Substitutions in a minibinder against adenylosuccinate lyase

The target is adenylosuccinate lyase from Pedobacter, possibly a single domain of it.

Target sequence: MNHDKPALLAALRVKLSKKKIDHLAEMAAAGYAAGDVFELCFHDEQQVAFRAAWILENIFIRYPDRFSAVTDAFLSRFHEQQNASARRHFAKILSLLSRPASVSAHALHFDGEAGQRLVSTVFDWLIDETVAVAVKAHCLQILANLASRQLWIAEELRQTIAYLQDRESIAFFGKARQVLRQLGKNAATA

Starting binder sequence: MVKELVKRYMRFYMKNGKDDKLARKFYYENTKDFTEEQQDEAINLIIEALMYIEFLEEFLKEWD

Predicted complex (target, then binder):
């Protein structure tokens, strides 16, 4: 069943029951074009953008071949995401796309000025006191994954963790320990 | 044992008004004998639980 973008937008605007939430994700991940869902992630209506980002994450997980159509756009426009709830799903997707094999396949987005902008955005989210701890946990993982590409990332990440450590939850502190361990292993084998 | 700890942690966290300081104390007191692997598993499960709570809270804002 093919749905056009206006139909998708209308479905995302209505109130959703829990059962409709599960059904919508299944239908949207199977039926809507990944490009249309991705564009709606930047919609001015906050609930539309949030729910589109949630569906986009489901497309990524369930139908990675269909997500591949938007990977380049996702990486290039990651810095444009201002919706706090959509950032949660964007940070999750990027944490998976920052794995070494994916980084190598999309090197243009992780190197040079584009890579610097992406990393700067993730650091901005990490230090922003209004950003939820689960998003910060993904930010920590993203930066640890990308640290092997540029040594300054590891140094900045260590300093940022030290600055934030006494102000954050056990989820943050526990994740920070994992990524500091990852950074130590990378340095030892480099 | 790790899943049971995480359930107790999340119940404590929610019951105590999501107080990070109290929850952190509870976590440390109840995981002293965890291995590094068990610590990592517990933290990952807590992060996932927080993701779900925040997602549901946002989805339910317009439930009524």
């Amino acid at each position: 069943m093919n749905h056009d973008k206006p139909a998708l937008l209308a479905a995302l605007r209505v109130k959703l029951s829990k059962k409709k939430i599960d059904h919508l994700a299944e239908m949207a991940a199977a039926g809507y074009a990944a490009g249309d869902v991705f564009e709606l992630c930047f919609h001015d209506e906050q609930q539309v953008a949030f729910r589109a980002a949630w569906i986009l994450e489901n497309i990524f997980i369930r139908y990675p071949d269909r997500f591949s159509a938007v990977t380049d756009a996702f990486l290039s426009r990651f810095h444009e995401q201002q919706n706090a709830s959509a950032r949660r799903h964007f940070a999750k997707i990027l944490s998976l796309l920052s794995r070494p094999a994916s980084v190598s396949a999309h090197a243009l987005h992780f190197d040079g000025e584009a890579g610097q902008r992406l990393v700067s955005t993730v650091f901005d989210w990490l230090i922003d006191e209004t950003v939820a701890v689960a998003v910060k946990a993904h930010c920590l993982q993203i930066l640890a994954n990308l640290a092997s590409r540029q040594l300054w990332i590891a140094e900045e990440l260590r300093q940022t963790i030290a600055y934030l450590q006494d102000r954050e939850s056990i989820a943050f502190f526990g994740k920070a320990r994992q990524v500091l361990r990852q950074l130590g292993k990378n340095a030892a084998t480099a | 044992m790790v899943k049971e700890l995480v359930k107790r942690y999340m119940r404590f966290y929610m019951k105590n008004g999501k107080d990070d300081k109290l929850a952190r104390k509870f976590y440390y007191e109840n995981t002293k004998d965890f291995t590094e692997e068990q610590q990592d598993e517990a933290i990952n499960l807590i992060i996932e639980a927080l993701m779900y709570i925040e997602f549901l809270e946002e989805f339910l804002k317009e439930w009524d």

All structures and binding changes described here are computed predictions, not laboratory measurements.

1. Binding is examined for the L50F variant, and the predicted result is a loss relative to the starting design. In binder helix 3, L50 only grazes target V133 and A171, whereas phenylalanine presses against both. Binder R24 and F59 lose contacts while E54 gains some, so the ring may shift the fit. L50 stays.

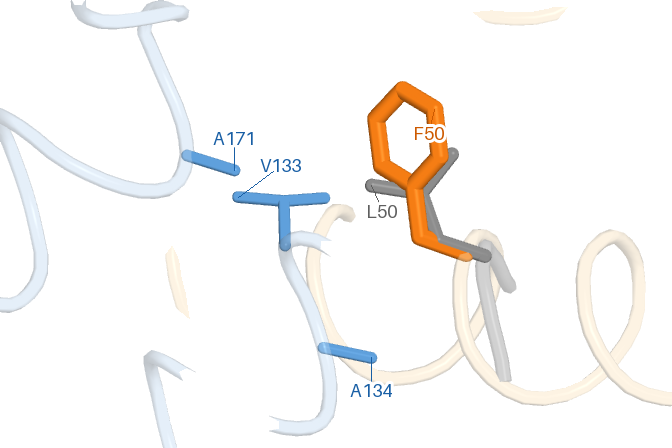
L50F beside target V133, A134 and A171, with the old side chain gray, the new one orange and target residues blue. These views use one predicted model apiece and draw its polar contacts as dashes; the text goes by what most predictions agree on, which may be fewer bonds.

2. The E58S variant shows improved binding in the prediction. In helix 3, E58 lies against target F50 and hydrogen-bonds to target Q47 and S85. Serine keeps these partners, reaching Q47 through the backbone, and adds a hydrogen bond to target R88. A short polar side chain seems to fit here better than a long one. This variant becomes the running best.

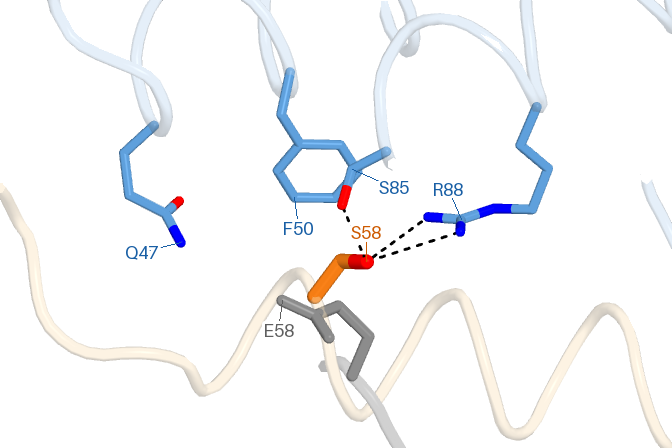
E58S with target Q47, F50, S85 and R88.

3. The computed binding outcome for I46L, compared with the running best, is a loss. Leucine brings this helix 3 position closer to target A171, but binder Y28 and I43 lose their contacts with target I170. The local gain probably disturbs the packing around that hydrophobic residue, and I46 is retained.

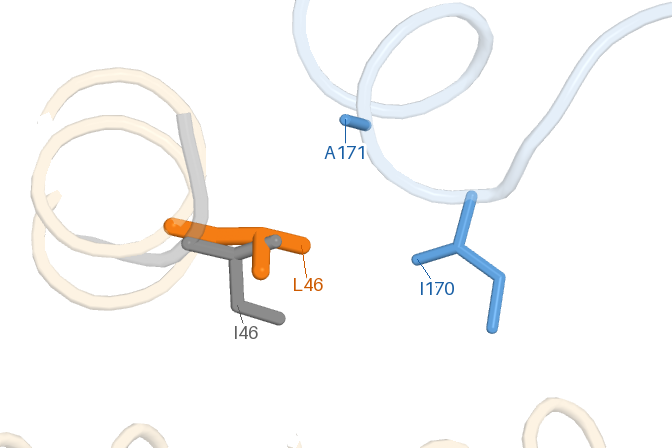
I46L near target I170 and A171.

4. If S58D is engineered into this binder, the target is expected to find it an essentially unchanged partner. Aspartate preserves serine's contacts with target Q47, F50 and S85 and turns the hydrogen bond to target R88 into a salt bridge. Both residues are short and polar, which may matter more here than charge. S58 stays.

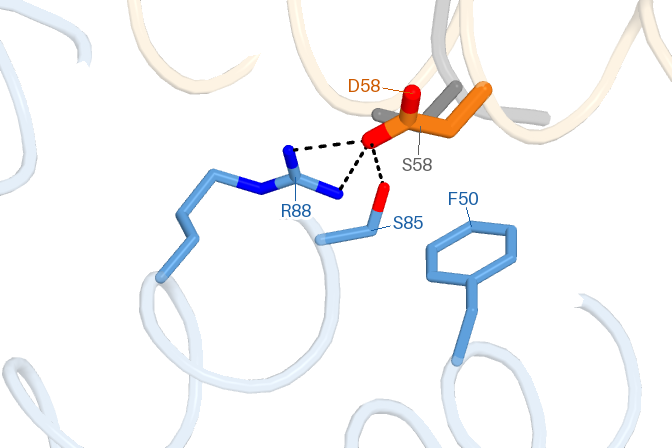
S58D with target F50, S85 and R88.

5. For the D40T variant, the predicted result is a large loss relative to the running best. D40, in helix 3, rests against target Q178 and forms a salt bridge with target R181. Neutral threonine hardly reaches either. Losing the charge pair is the likely cause, although binder R24 and F55 also shed contacts. D40 is kept.

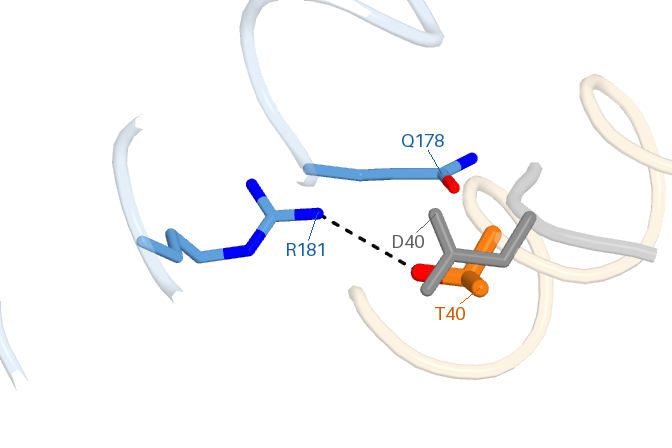
D40T facing target Q178 and R181.

6. The M51E variant shows improved modelled binding. M51, in helix 3, touches target R88, A134 and H138. Glutamate stays against R88 and A134 and hydrogen-bonds to H138, while binder L50 and E54 gain contacts along target A132 to A134. An acid of about methionine's length plausibly suits a site bordered by arginine and histidine. M51E joins the running best.

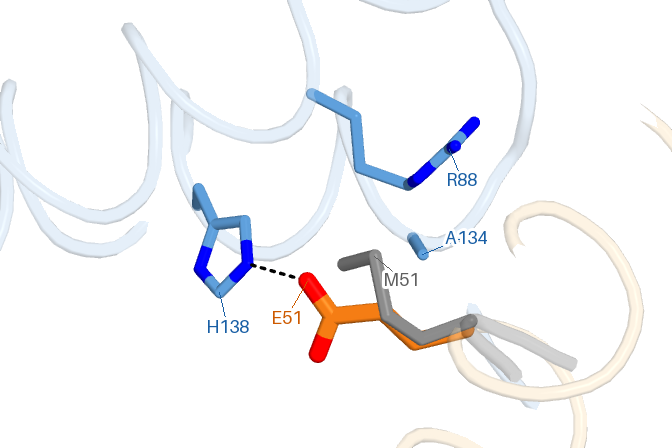
M51E among target R88, A134 and H138.

7. The predicted outcome for E36A, D40M, Y52K and F55D together is a large loss against the running best. All lie in helix 3. A36 and M40 give up the salt bridges to target R181, and K52 lacks tyrosine's contact with target K18. D55 pairs with target R88 but abandons target I21, F50 and H89, which F55 covered. Both charge pairing and hydrophobic packing suffer, so no single substitution can be blamed. None is kept.

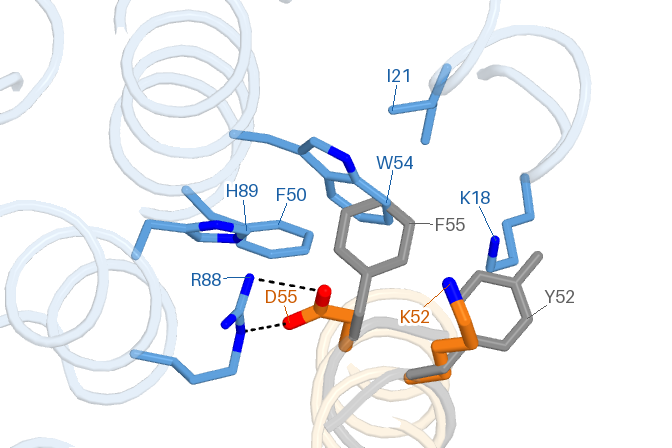
F55D and Y52K with target K18, I21, F50, W54, R88 and H89.

8. With Y52F engineered in, the binder is predicted to be about as tight a partner as the running best. Removing the hydroxyl ends this position's contact with target K18, and contacts elsewhere shift in both directions. The K18 contact therefore appears to contribute little. Y52 remains.

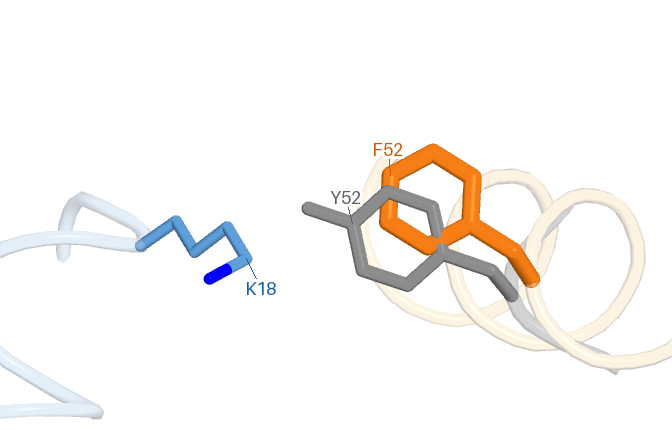
Y52F beside target K18.

9. Binding is examined for R24L, E54N, F59Y and E62D together, and the computed result is a gain over the running best. In helix 2, L24 keeps arginine's contact with target I170 and adds target F173, a natural hydrophobic match. In helix 3, N54 retains target R88 but releases A132 and A134, while Y59 retains target F50 but leaves I21, R51 and W54. In the tail, D62 still touches target Q47 but lacks the salt bridge to target R51. With so much lost, the contacts do not fully explain the gain, and no substitution can be credited alone. All four are carried forward.

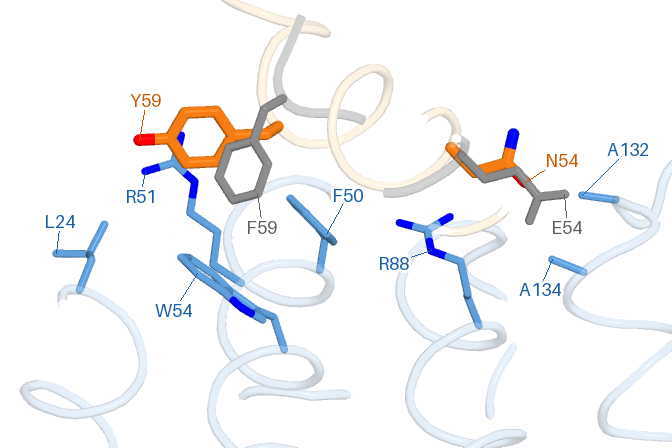
F59Y and E54N with target F50, R51, W54, R88, A132 and A134.

10. The variant combining E51W, F55L, L60W and D64V shows reduced predicted binding. W51 reaches target E57 and H89 but forfeits the hydrogen bond to target H138. L55 holds target F50 and W54 but, smaller than phenylalanine, misses I21 and H89. Positions 60 and 64, at the binder's end, have no lasting target contact before or after, making 51 and 55 the likelier causes. The set is dropped.

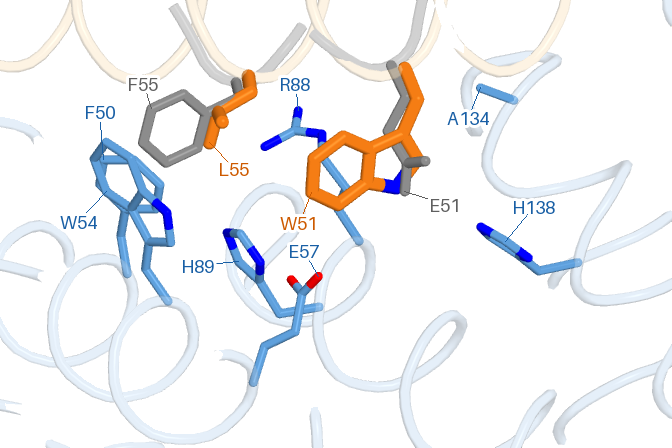
E51W and F55L with target F50, W54, E57, R88, H89, A134 and H138.

11. The modelled outcome for D62E, compared with the running best, is a wash. The restored glutamate loses aspartate's contact with target Q47, while binder Y59 gains a hydrogen bond to the backbone of target L16. Either acid seems acceptable in this tail position, and D62 stays.

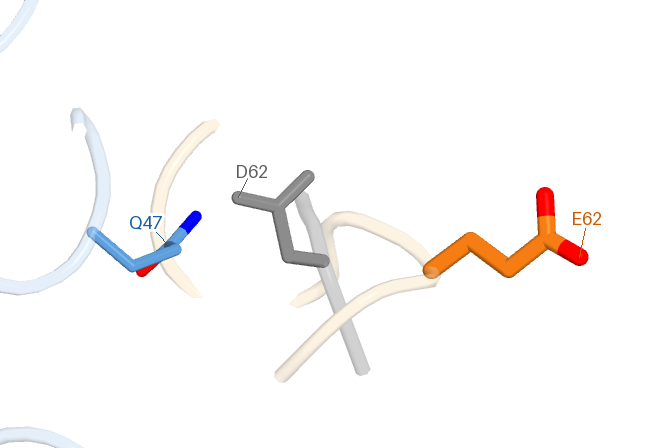
D62E near target Q47.

12. If Y28R, E36D, E51K and L56A are introduced together, the target is expected to find the binder a much looser partner. R28, in helix 2, leaves target I170 for F173 and a salt bridge with target D166. D36 pairs with target R177 instead of R181, and A56 loses leucine's faint contact with target I21. K51 loses all of glutamate's contacts, perhaps because target R88 repels it. The new salt bridges apparently cannot offset the combined damage, and the running best stands.

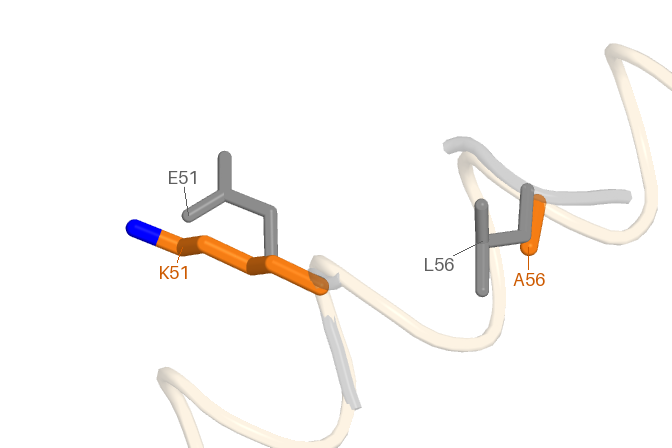
E51K and L56A, with the old binder laid onto the new pose and no target residue close enough to draw.

13. For D20N, E51W, F55W and S58Y together, the predicted result is a large loss relative to the running best. N20, in helix 2, touches target S169 as aspartate did. The three new rings all crowd against target R88. Position 51 loses its hydrogen bond to target H138, position 55 loses target I21 and H89, and position 58 loses its hydrogen bonds. Binder L24 also leaves target I170 and F173, suggesting that the bulk displaces the binder. None is adopted.

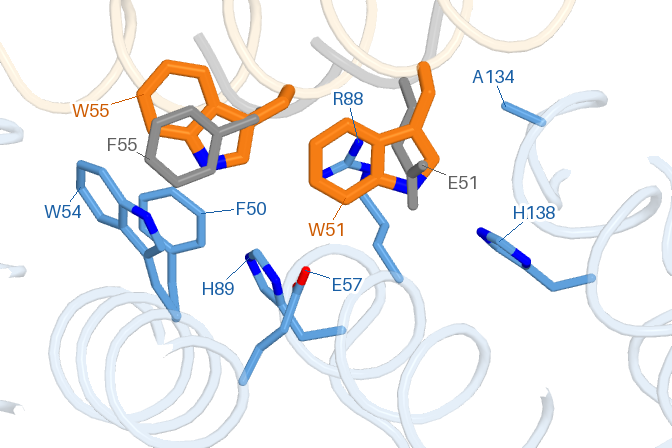
E51W and F55W with target F50, W54, E57, R88, H89, A134 and H138.

14. The variant carrying D40N, I47A, F55M and S58R shows greatly reduced computed binding. It cannot be placed reliably on the target, so its contacts are unknown. Chemically, it removes the acid facing target R181, trims the isoleucine lying among target A134, A137, A171 and K175, takes away the ring at 55 and sets a positive charge near target R88. Any of these could contribute, and all are discarded.

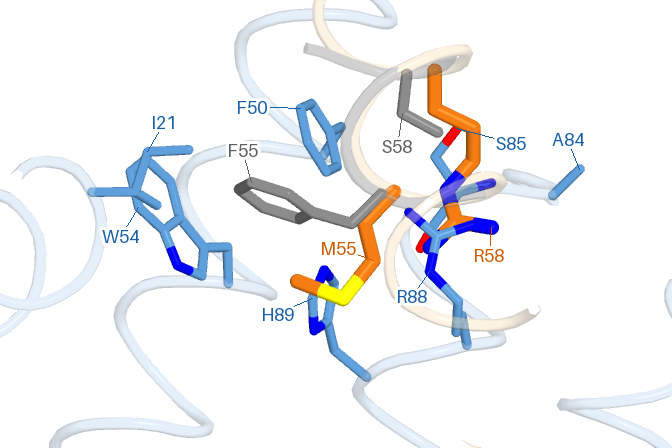
S58R and F55M, with the variant laid onto the earlier design's pose, near target I21, F50, W54, S85, R88 and H89.

15. The predicted outcome for D64N is a wash against the running best. The binder's last residue makes no lasting target contact in either form, so its charge probably matters little. Binder W63 picks up target K15 without evident benefit. D64 is retained.

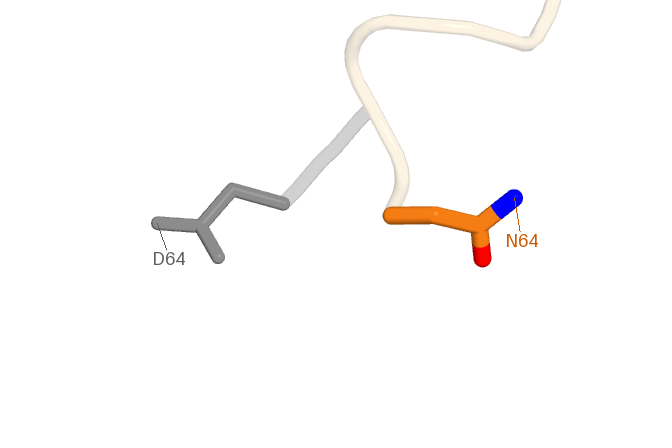
D64N, with the old binder laid onto the new pose and no target residue near enough to show.

16. With F55S, S58M, L60I and D64S engineered in, the binder is predicted to be a much looser partner than the running best. S55 hydrogen-bonds to target R88 but vacates the surface formed by target I21, F50, W54 and H89. M58 loses serine's hydrogen bonds and only brushes its neighbors. Positions 60 and 64 remain off the target, so the changes at 55 and 58 probably dominate, despite new contacts with target K15 and L16. The set is not kept.

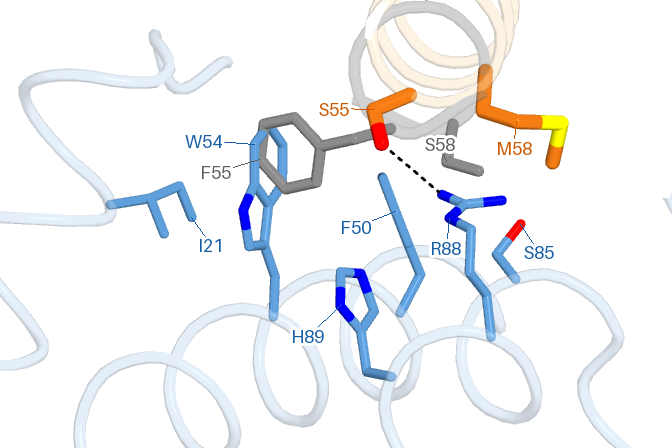
S58M and F55S with target I21, F50, W54, S85, R88 and H89.

17. Binding is examined for I43F, and the modelled result is a loss relative to the running best. Both side chains at this helix 3 position meet target I170 and G174, but with phenylalanine, binder L24 loses target F173 and binder I47 loses target A134. The ring may hold the surfaces apart. I43 stays.

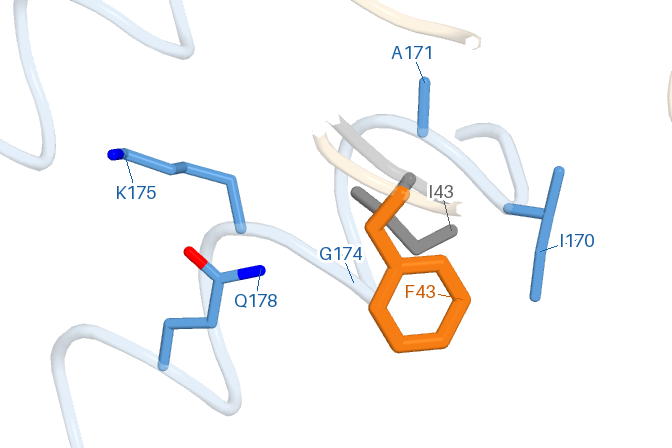
I43F with target I170, A171, G174, K175 and Q178.

18. The N54D variant shows essentially unchanged predicted binding. Aspartate touches target R88 just as asparagine does, without forming a salt bridge, and new contacts from binder Y59 and W63 to target L16 and K15 bring no clear gain. Charge seems unimportant here, and N54 stays.

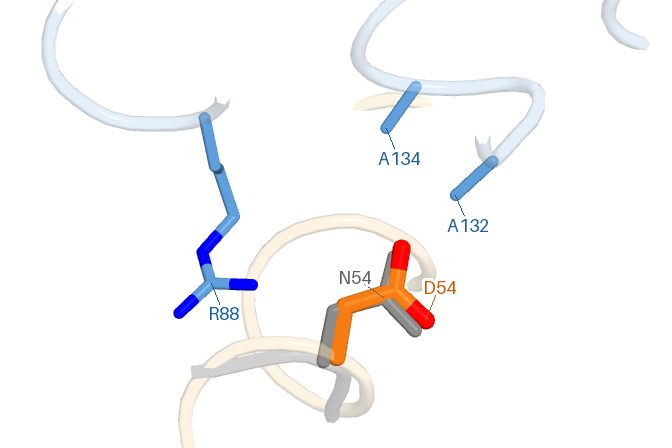
N54D near target R88, A132 and A134.

The overall best is variant 9, which carries R24L, M51E, E54N, E58S, F59Y and E62D relative to the start. It is predicted to bind far better than the starting design, with a confidently modelled interface.

Final binder sequence: MVKELVKRYMRFYMKNGKDDKLALKFYYENTKDFTEEQQDEAINLIIEALEYINFLESYLKDWD

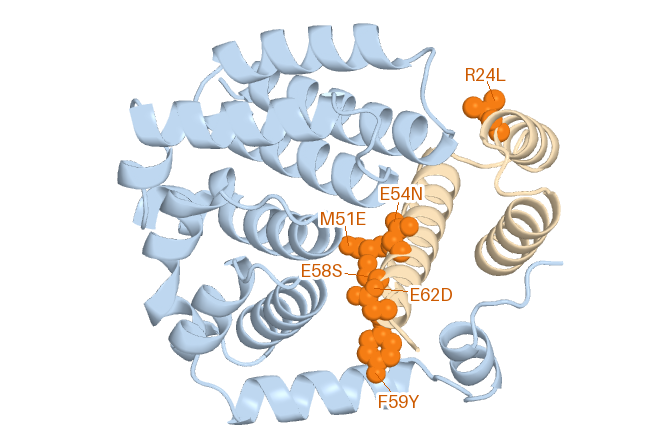
The final complex, with the target pale blue, the binder pale orange and side chains that differ from the start as orange spheres.

For this target, the predictions favor a binder whose helix 3 matches alternating charged and hydrophobic patches. Binder E36 and D40 supply acids to target R181, with the evidence strongest for D40. Aliphatic I43 and I47 fit along target I170 to K175, while binder Y9, L24, Y27 and Y28 surround target I170. Near target R88, the predictions favor glutamate at 51, bonded to target H138, and a short polar residue at 58, either serine or aspartate. Phenylalanine at 55 covers target I21, F50, W54 and H89. Every variant replacing it fares worse, though each carries other substitutions too.

Binder positions 52, 54, 62 and 64 tolerate conservative swaps. The predictions argue against removing the acid at 40, placing phenylalanine at 43 or 50, and exchanging I46 for leucine. On the weaker evidence of combined substitutions, they also disfavor bulky or positive side chains at 51 and 58. Throughout, a new contact is a poor guide to predicted binding when it comes at the expense of the fit nearby.